Mutating a nanobody against a fungal thioredoxin domain

The target is a thioredoxin domain-containing protein from Batrachochytrium dendrobatidis.

Target sequence: MVTPGTTIEAGDDLDAILRQAHHIPVIVDFYADWCGPCRILGPVLEKLVSANGKCILVKVNIDEAQEVSSRYQIASLPTVAAFRDGVLVDSFLGSRDPTFIKEFIEKISK

Starting nanobody, numbered sequentially along the chain: QVQLVESGGGLVQAEGSLRLSCLVSGDFSNVLTMGWYRQAPGKQREFVARIAYDDITDYADSVRGRFTISKDNSKKTLYLQMGSLQPEDTAVYYCRLLKYRIYWGQGTQVTVSS

Predicted complex (target, then binder):
């Protein structure tokens, strides 16, 4: 069901998506509409995930997914987390330059 | 585009049963999850039940054992069978569907009298 290189706008459904990804790595962008740096990071992540083609990007608006954001202890925005087979394997906080993000994606995709 | 229309709400006595339906119109391909949320007056909308495309279901603790979520893909319809209803279940019930983004229905009122 999930397609590598694509972006999904999700809410409280994150765990169901992680389960359905099977062996496809999932990069999660926790954001909010009021978050200025999130507006810069989101499009960059989407573009680089699409170019990489080996993982998916899941975007979670914390104002629309309070149970999920609390359970994952999201304390600052943006928070980017990477999952493999349902397990958190890496993360970073804040907006970063595209070279950093590209290397993060490549590492998660192997 | 996807549109969701709920039906089946109404007034029922405590310990009674209702079945809610949610008809999905438009492109049904690549649906990842479908679910039900509810909102009582003065409260935040809360999760009730979810069914993923792999048919794994999740329920809020307050409804586990009393409510059953199911789907019929041929009819593009999501169901919520509600049993042993209590006044605390009184709320507007919303159908929710996830594809590449979240879609909401307009809601259907369920009122449980004592």
């Amino acid at each position: 069901m999930v397609t590598p290189g694509t972006t999904i706008e999700a809410g409280d459904d994150l765990d169901a998506i992680l389960r359905q990804a099977h062996h496809i790595p999932v990069i999660v962008d926790f954001y909010a509409d009021w978050c200025g740096p999130c507006r810069i990071l989101g499009p960059v992540l989407e573009k680089l995930v699409s170019a990489n083609g080996k993982c998916i990007l899941v975007k979670v608006n914390i104002d629309e997914a309070q149970e999920v954001s609390s359970r994952y202890q999201i304390a600052s925005l943006p928070t980017v987390a990477a999952f493999r087979d349902g397990v958190l394997v890496d993360s970073f906080l804040g907006s970063r330059d595209p070279t950093f993000i590209k290397e993060f994606i490549e590492k998660i995709s192997k | 585009q996807v549109q969701l229309v709920e039906s089946g709400g109404g007034l029922v006595q405590a310990e009674g049963s209702l079945r809610l339906s949610c008809l999905v119109s438009g492109d049904f391909s690549n649906v990842l999850t479908m679910g039900w949320y509810r909102q009582a007056p003065g409260k935040q909308r809360e999760f009730v039940a979810r069914i993923a495309y792999d048919d794994i279901t999740d329920y809020a603790d307050s409804v586990r054992g009393r409510f059953t979520i199911s789907k019929d893909n041929s009819k593009k319809t999501l169901y919520l069978q509600m049993g042993s209803l209590q006044p605390e279940d009184t709320a507007v019930y919303y159908c929710r569907l996830l594809k590449y983004r979240i879609y909401w229905g307009q809601g259907t009122q369920v009122t449980v009298s004592s």

All structures here are computer models, and every effect on binding is predicted from them rather than measured.

What does R50H do in the nanobody's CDR2? It is predicted to destabilize the complex. R50 forms a salt bridge with D13, in a target loop, whereas the shorter, mostly neutral histidine only rests against that aspartate. The binder's L98 also loses contact with target A10 and D13, and new packing by L32 and I102 apparently does not compensate. The starting design remains the template, the best design so far, on which each candidate is built.

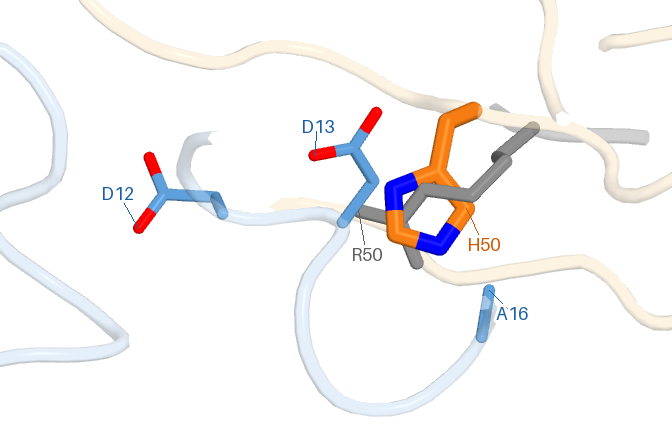
R50H beside target D12, D13 and A16, with the old side chain in gray, the new one in orange and target residues in blue. These views use one predicted model apiece and draw its polar contacts as dashes; the text follows the consensus of the predictions, so the two can differ.

How does Y53R, also in CDR2, fare? This mutation is predicted to stabilize the complex, and the candidate becomes the template. Tyrosine and arginine both merely graze target M1 and Q20, so the contacts do not explain the gain.

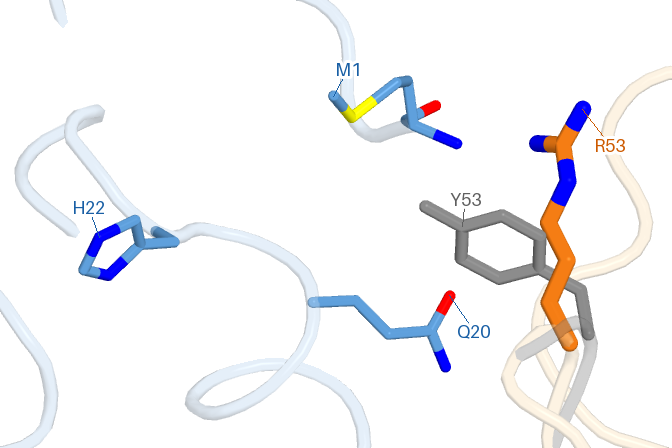
Y53R with target M1, Q20 and H22.

What happens to R50H with R53 in place? The prediction is again a less stable complex. The salt bridge to target D13 gives way to simple packing, the binder's R96 loses its hydrogen bond to the backbone of target A10, and L98 slips off D13. Although binder I102 now meets target E9 and A10, the template keeps R50.

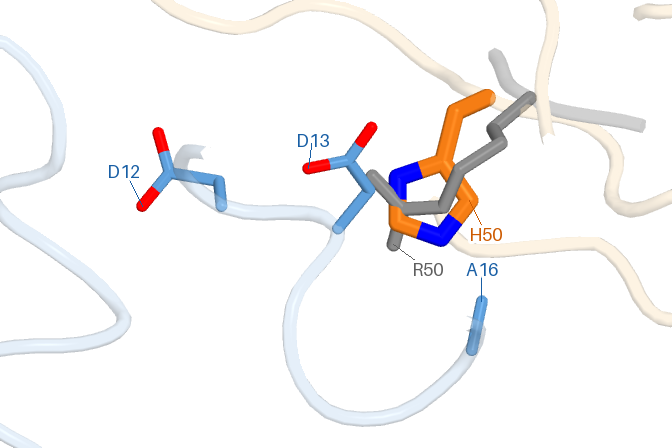
R50H with target D12, D13 and A16.

What about Y100F in CDR3? Removing the tyrosine's hydroxyl is predicted to destabilize the complex, so Y100 stays. Both residues make the same backbone-to-backbone hydrogen bond with E9, on a target strand. The hydroxyl may be useful, but that unchanged contact does not show why.

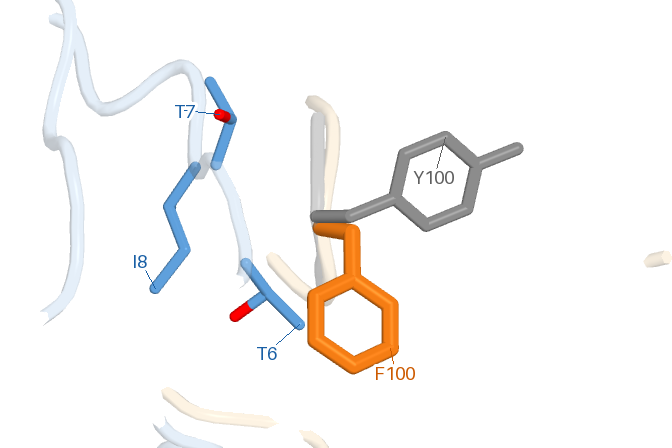
Y100F with target T6, T7 and I8.

How does V31I in CDR1 work together with R50H? The pair is predicted to destabilize the complex and is dropped. Neither valine nor isoleucine at 31 touches the target consistently. H50 again gives up the salt bridge to target D13, with the same losses at binder R96 and L98, despite added packing by L32, F47 and I102. This resembles R50H alone, though the effect of V31I is not isolated.

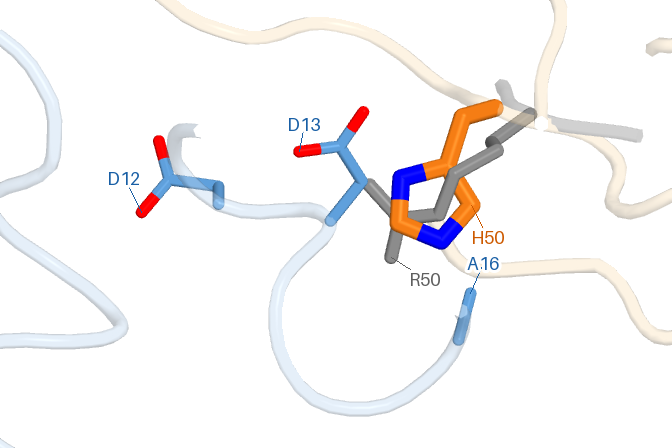
R50H with target D12, D13 and A16.

What follows from L32D in CDR1? It is predicted to destabilize the complex severely, and modelling finds no reliable bound arrangement. L32 lies against target I8 and hydrogen-bonds through its backbone to Q20. A charged aspartate is probably a poor fit beside that hydrophobic isoleucine, and leucine is retained.

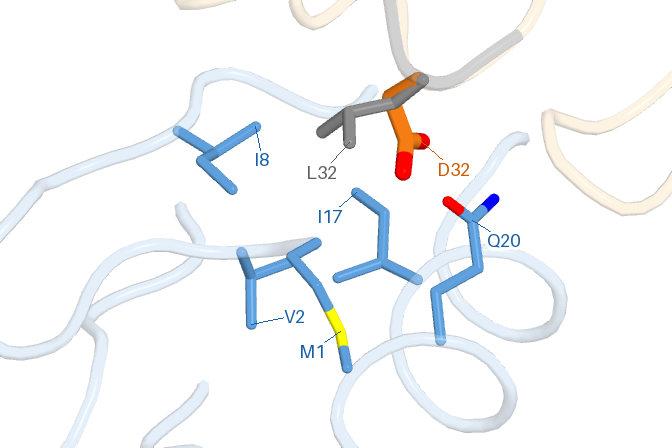
L32D laid onto the template's pose, with target M1, V2, I8, I17 and Q20.

What if R50A is combined with R96K in CDR3? A large destabilization is predicted, with no trustworthy placement of the nanobody. In the template, both arginines form salt bridges with target D13, and R96 also bonds to the A10 backbone. Alanine removes a charge, while lysine keeps one but lacks arginine's broad hydrogen-bonding group. Either could be responsible, and neither is kept.

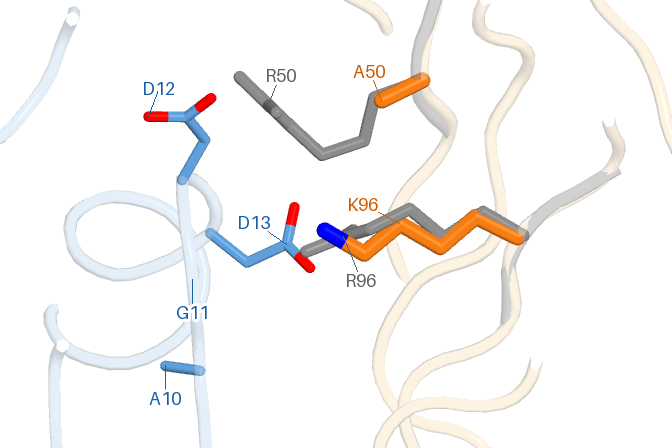
R96K and R50A laid onto the template's pose, with target A10, G11, D12 and D13.

How does R96H fare alone? It is predicted to destabilize the complex strongly, leaving the binding position uncertain. Histidine probably lacks the reach and steady charge with which R96 holds target D13 and the A10 backbone. The template keeps its arginine.

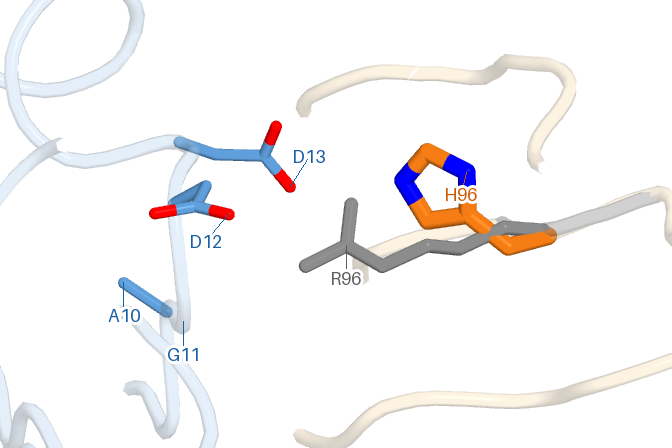
R96H laid onto the template's pose, with target A10, G11, D12 and D13.

What does R53W bring to CDR2? Tryptophan is predicted to stabilize the complex and is carried forward. Where arginine only brushed target M1 and Q20, the large ring lies against A16, R19 and Q20 on a target helix and hydrogen-bonds to the A16 backbone. Binder L32 gains contact with target I17 but loses its bond to Q20, and L98 leaves target I8 and I17. Covering the helix plausibly outweighs these losses.

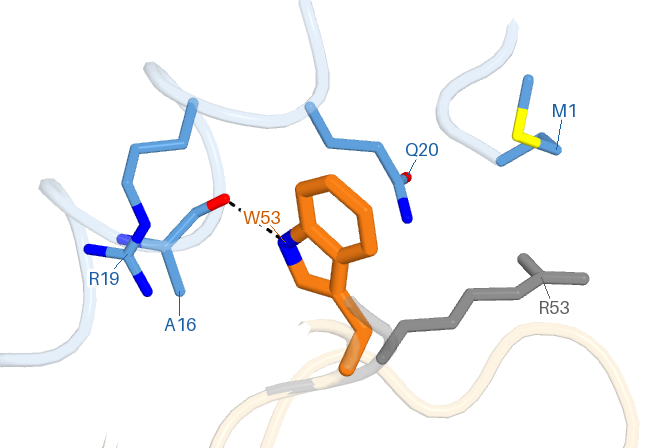
R53W with target M1, A16, R19 and Q20.

And R50K together with R96Q? The pair is predicted to destabilize the complex greatly, and no dependable docking emerges. Lysine preserves the charge at 50, but neutral glutamine cannot replace the salt bridge from R96 to target D13. That fits the earlier results at 96, although the two mutations cannot be separated here. Both are discarded.

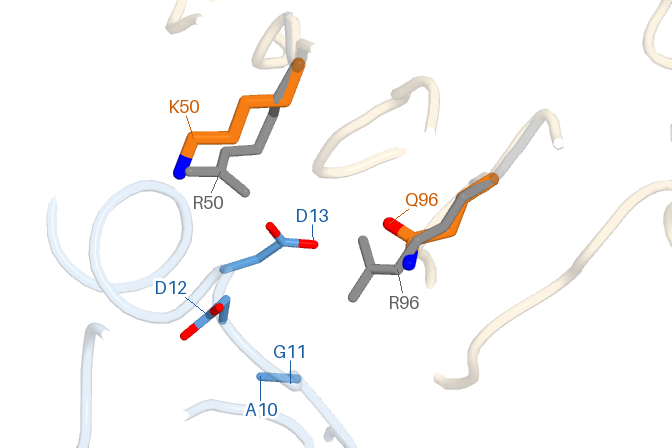
R96Q and R50K laid onto the template's pose, with target A10, G11, D12 and D13.

What is the effect of L98T in CDR3? A much less stable complex is predicted, so the template stands. Leucine packs against target A10 and D13, whereas threonine hydrogen-bonds to D13, and binder I102 picks up contact with target E9. The new bond apparently cannot make up for what the short, branched side chain leaves unfilled.

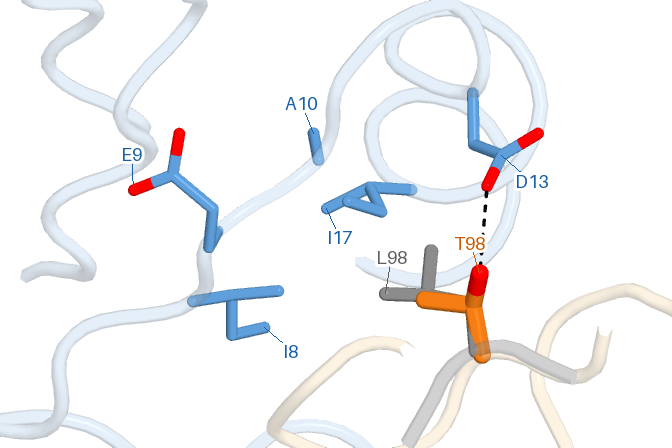
L98T with target I8, E9, A10, D13 and I17.

What comes of pairing R50H with L98N? Together they are predicted to stabilize the complex, and both enter the template. H50 again trades the salt bridge to target D13 for packing, while N98 replaces leucine's packing with hydrogen bonds to D13 and the target's E9 backbone. CDR3 engages more of the target strand: Y100 meets I8, R101 meets E9, and the I102 backbone bonds to E9. Meanwhile, binder N30, W53 and R96 lose their bonds to the backbones of target M1, A16 and A10, respectively.

Asparagine may succeed by linking the strand to D13, which threonine did not do. However, L98N is never tried alone, and R50H was unfavorable in earlier templates, so the gain belongs to the pair.

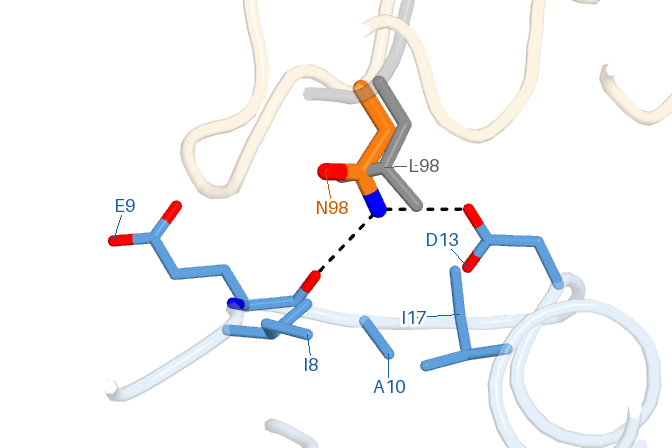
L98N with target I8, E9, A10, D13 and I17.

How does the new template respond to L32T? The mutation is predicted to destabilize the complex markedly and is rejected. Threonine keeps the backbone hydrogen bond to target Q20 but loses leucine's packing against I8 and I17. As with aspartate, a small polar side chain seems ill suited to this hydrophobic patch.

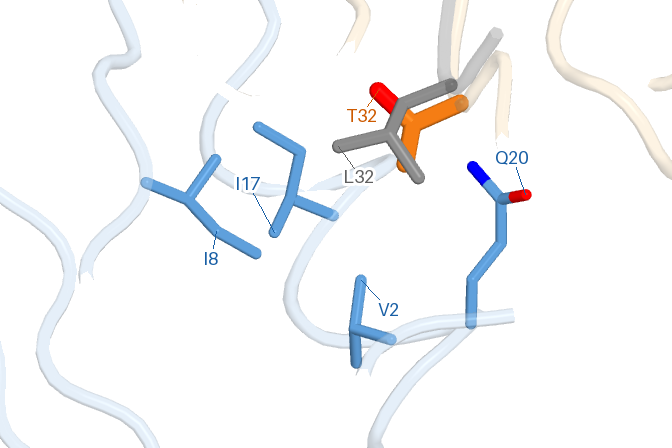
L32T with target V2, I8, I17 and Q20.

What about D54E in CDR2? Predicted stability is essentially unchanged, and D54 stays. Both acids form a salt bridge with target R19, which suggests that this flexible partner accommodates either length.

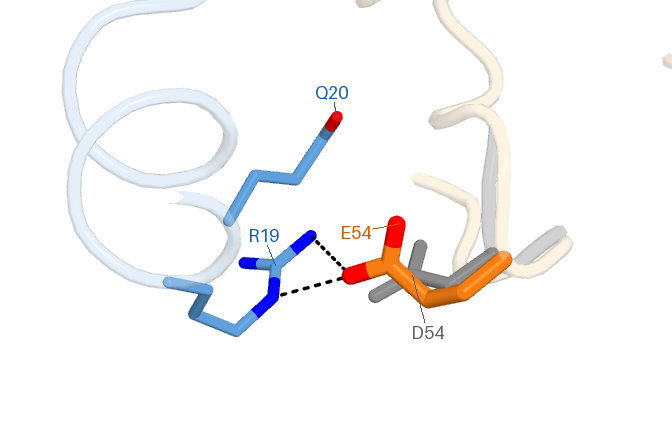
D54E with target R19 and Q20.

What do N98F and R101N do together in CDR3? They are predicted to destabilize the complex sharply, with no convincing bound model, and are not adopted. Phenylalanine cannot make the side-chain hydrogen bonds of N98 to target D13 and the E9 backbone, and it may crowd the site. Asparagine at 101 removes a long, positive side chain that lay against E9. Their separate contributions are unknown.

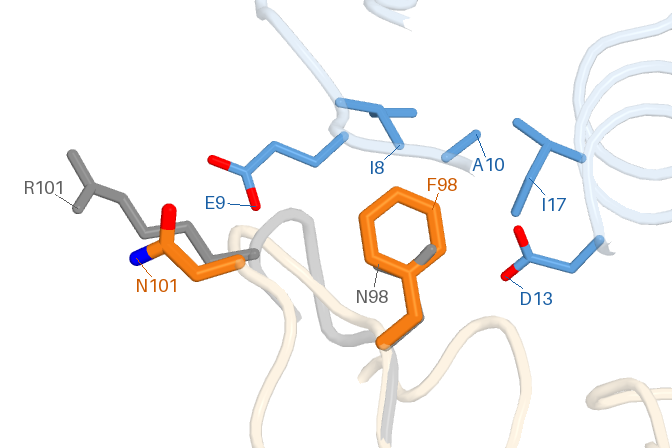
N98F and R101N laid onto the template's pose, with target I8, E9, A10, D13 and I17.

How does I56K in CDR2 fare alongside I102E in CDR3? This candidate is predicted to destabilize the complex substantially and is set aside. Lysine still packs against target R19, as isoleucine did, but brings positive charges together. E102 loses the backbone bond to target E9 and the packing against E9 and A10, and it sits near the target's acidic E64. Repulsion at either site could contribute.

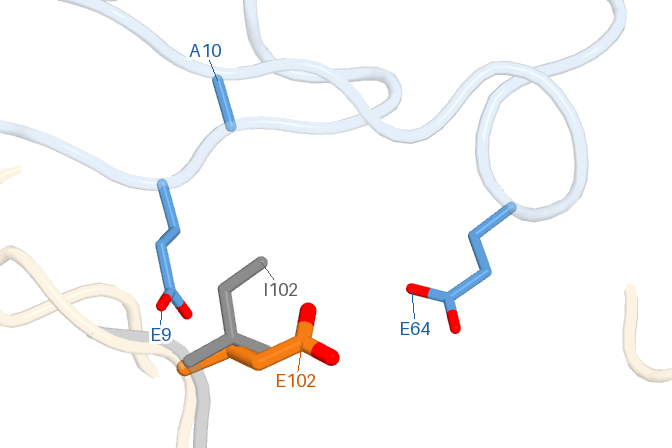
I102E with target E9, A10 and E64.

What happens with Y100P? Proline is predicted to destabilize the complex, so tyrosine remains. The backbone bond to target E9 survives, but the tyrosine's packing against I8 and its hydrogen bond to the T3 backbone disappear. Binder R101 also loses contact with E9, as does the I102 backbone. The T3 bond in this template suggests a role for the hydroxyl that both proline and phenylalanine lack.

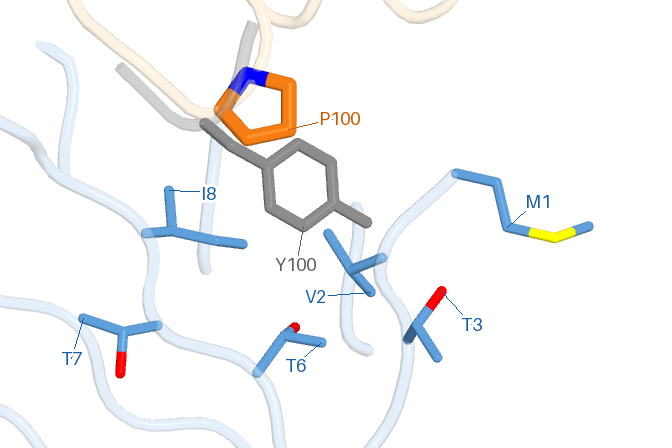
Y100P with target M1, V2, T3, T6, T7 and I8.

What does L32F change? It is predicted to leave the complex about as stable as before, and the template keeps leucine. Phenylalanine preserves the packing against target I8 and I17 and the backbone bond to Q20, while adding packing against V2 and Q20. The patch seems to accept a larger hydrophobic group without rewarding it.

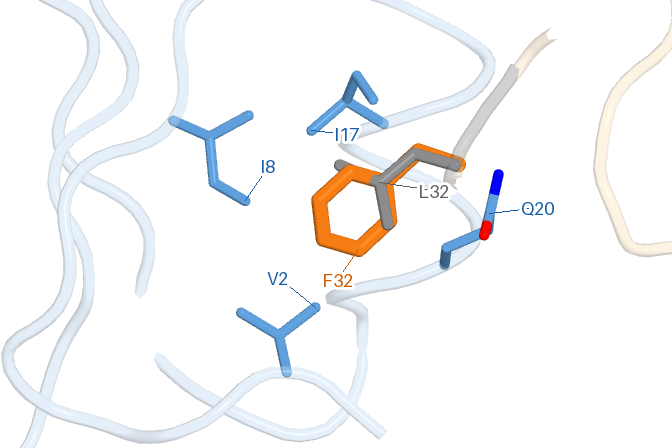
L32F with target V2, I8, I17 and Q20.

Which design is best overall? It is the template carrying R50H, Y53W (by way of arginine) and L98N. Its interface is modelled with confidence, and it is predicted to form a far more stable complex than the starting nanobody.

Final sequence: QVQLVESGGGLVQAEGSLRLSCLVSGDFSNVLTMGWYRQAPGKQREFVAHIAWDDITDYADSVRGRFTISKDNSKKTLYLQMGSLQPEDTAVYYCRLNKYRIYWGQGTQVTVSS

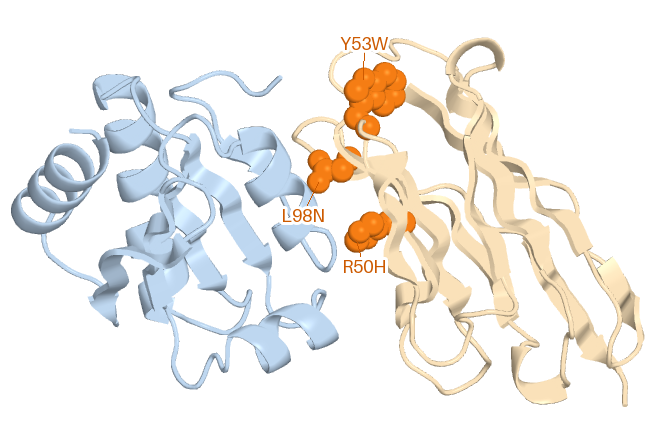
The final complex, with the target in pale blue, the binder in pale orange and side chains that differ from the start as orange spheres.

What does this target want from a binder? The predictions favor surrounding target D13 with a salt bridge from R96, hydrogen bonds from T33 and N98, and packing from H50, although histidine there is favorable only in combination with N98. Along the target strand at I8 and E9, they favor CDR3 backbone hydrogen bonds, with tyrosine at 100 and packing from R101 and I102. Binder position 32 calls for a sizeable hydrophobic side chain, leucine or phenylalanine, against target I8 and I17. Target R19 suits either acid at 54, with I56 alongside. Tryptophan is preferred at 53, though its helix contacts are not a firm feature of the final model.

The predictions argue against replacing R96 or Y100, against small polar residues at 32, and against threonine at 98. They also caution against phenylalanine at 98 and like charges near target R19 or E64, although those appear only in paired mutations.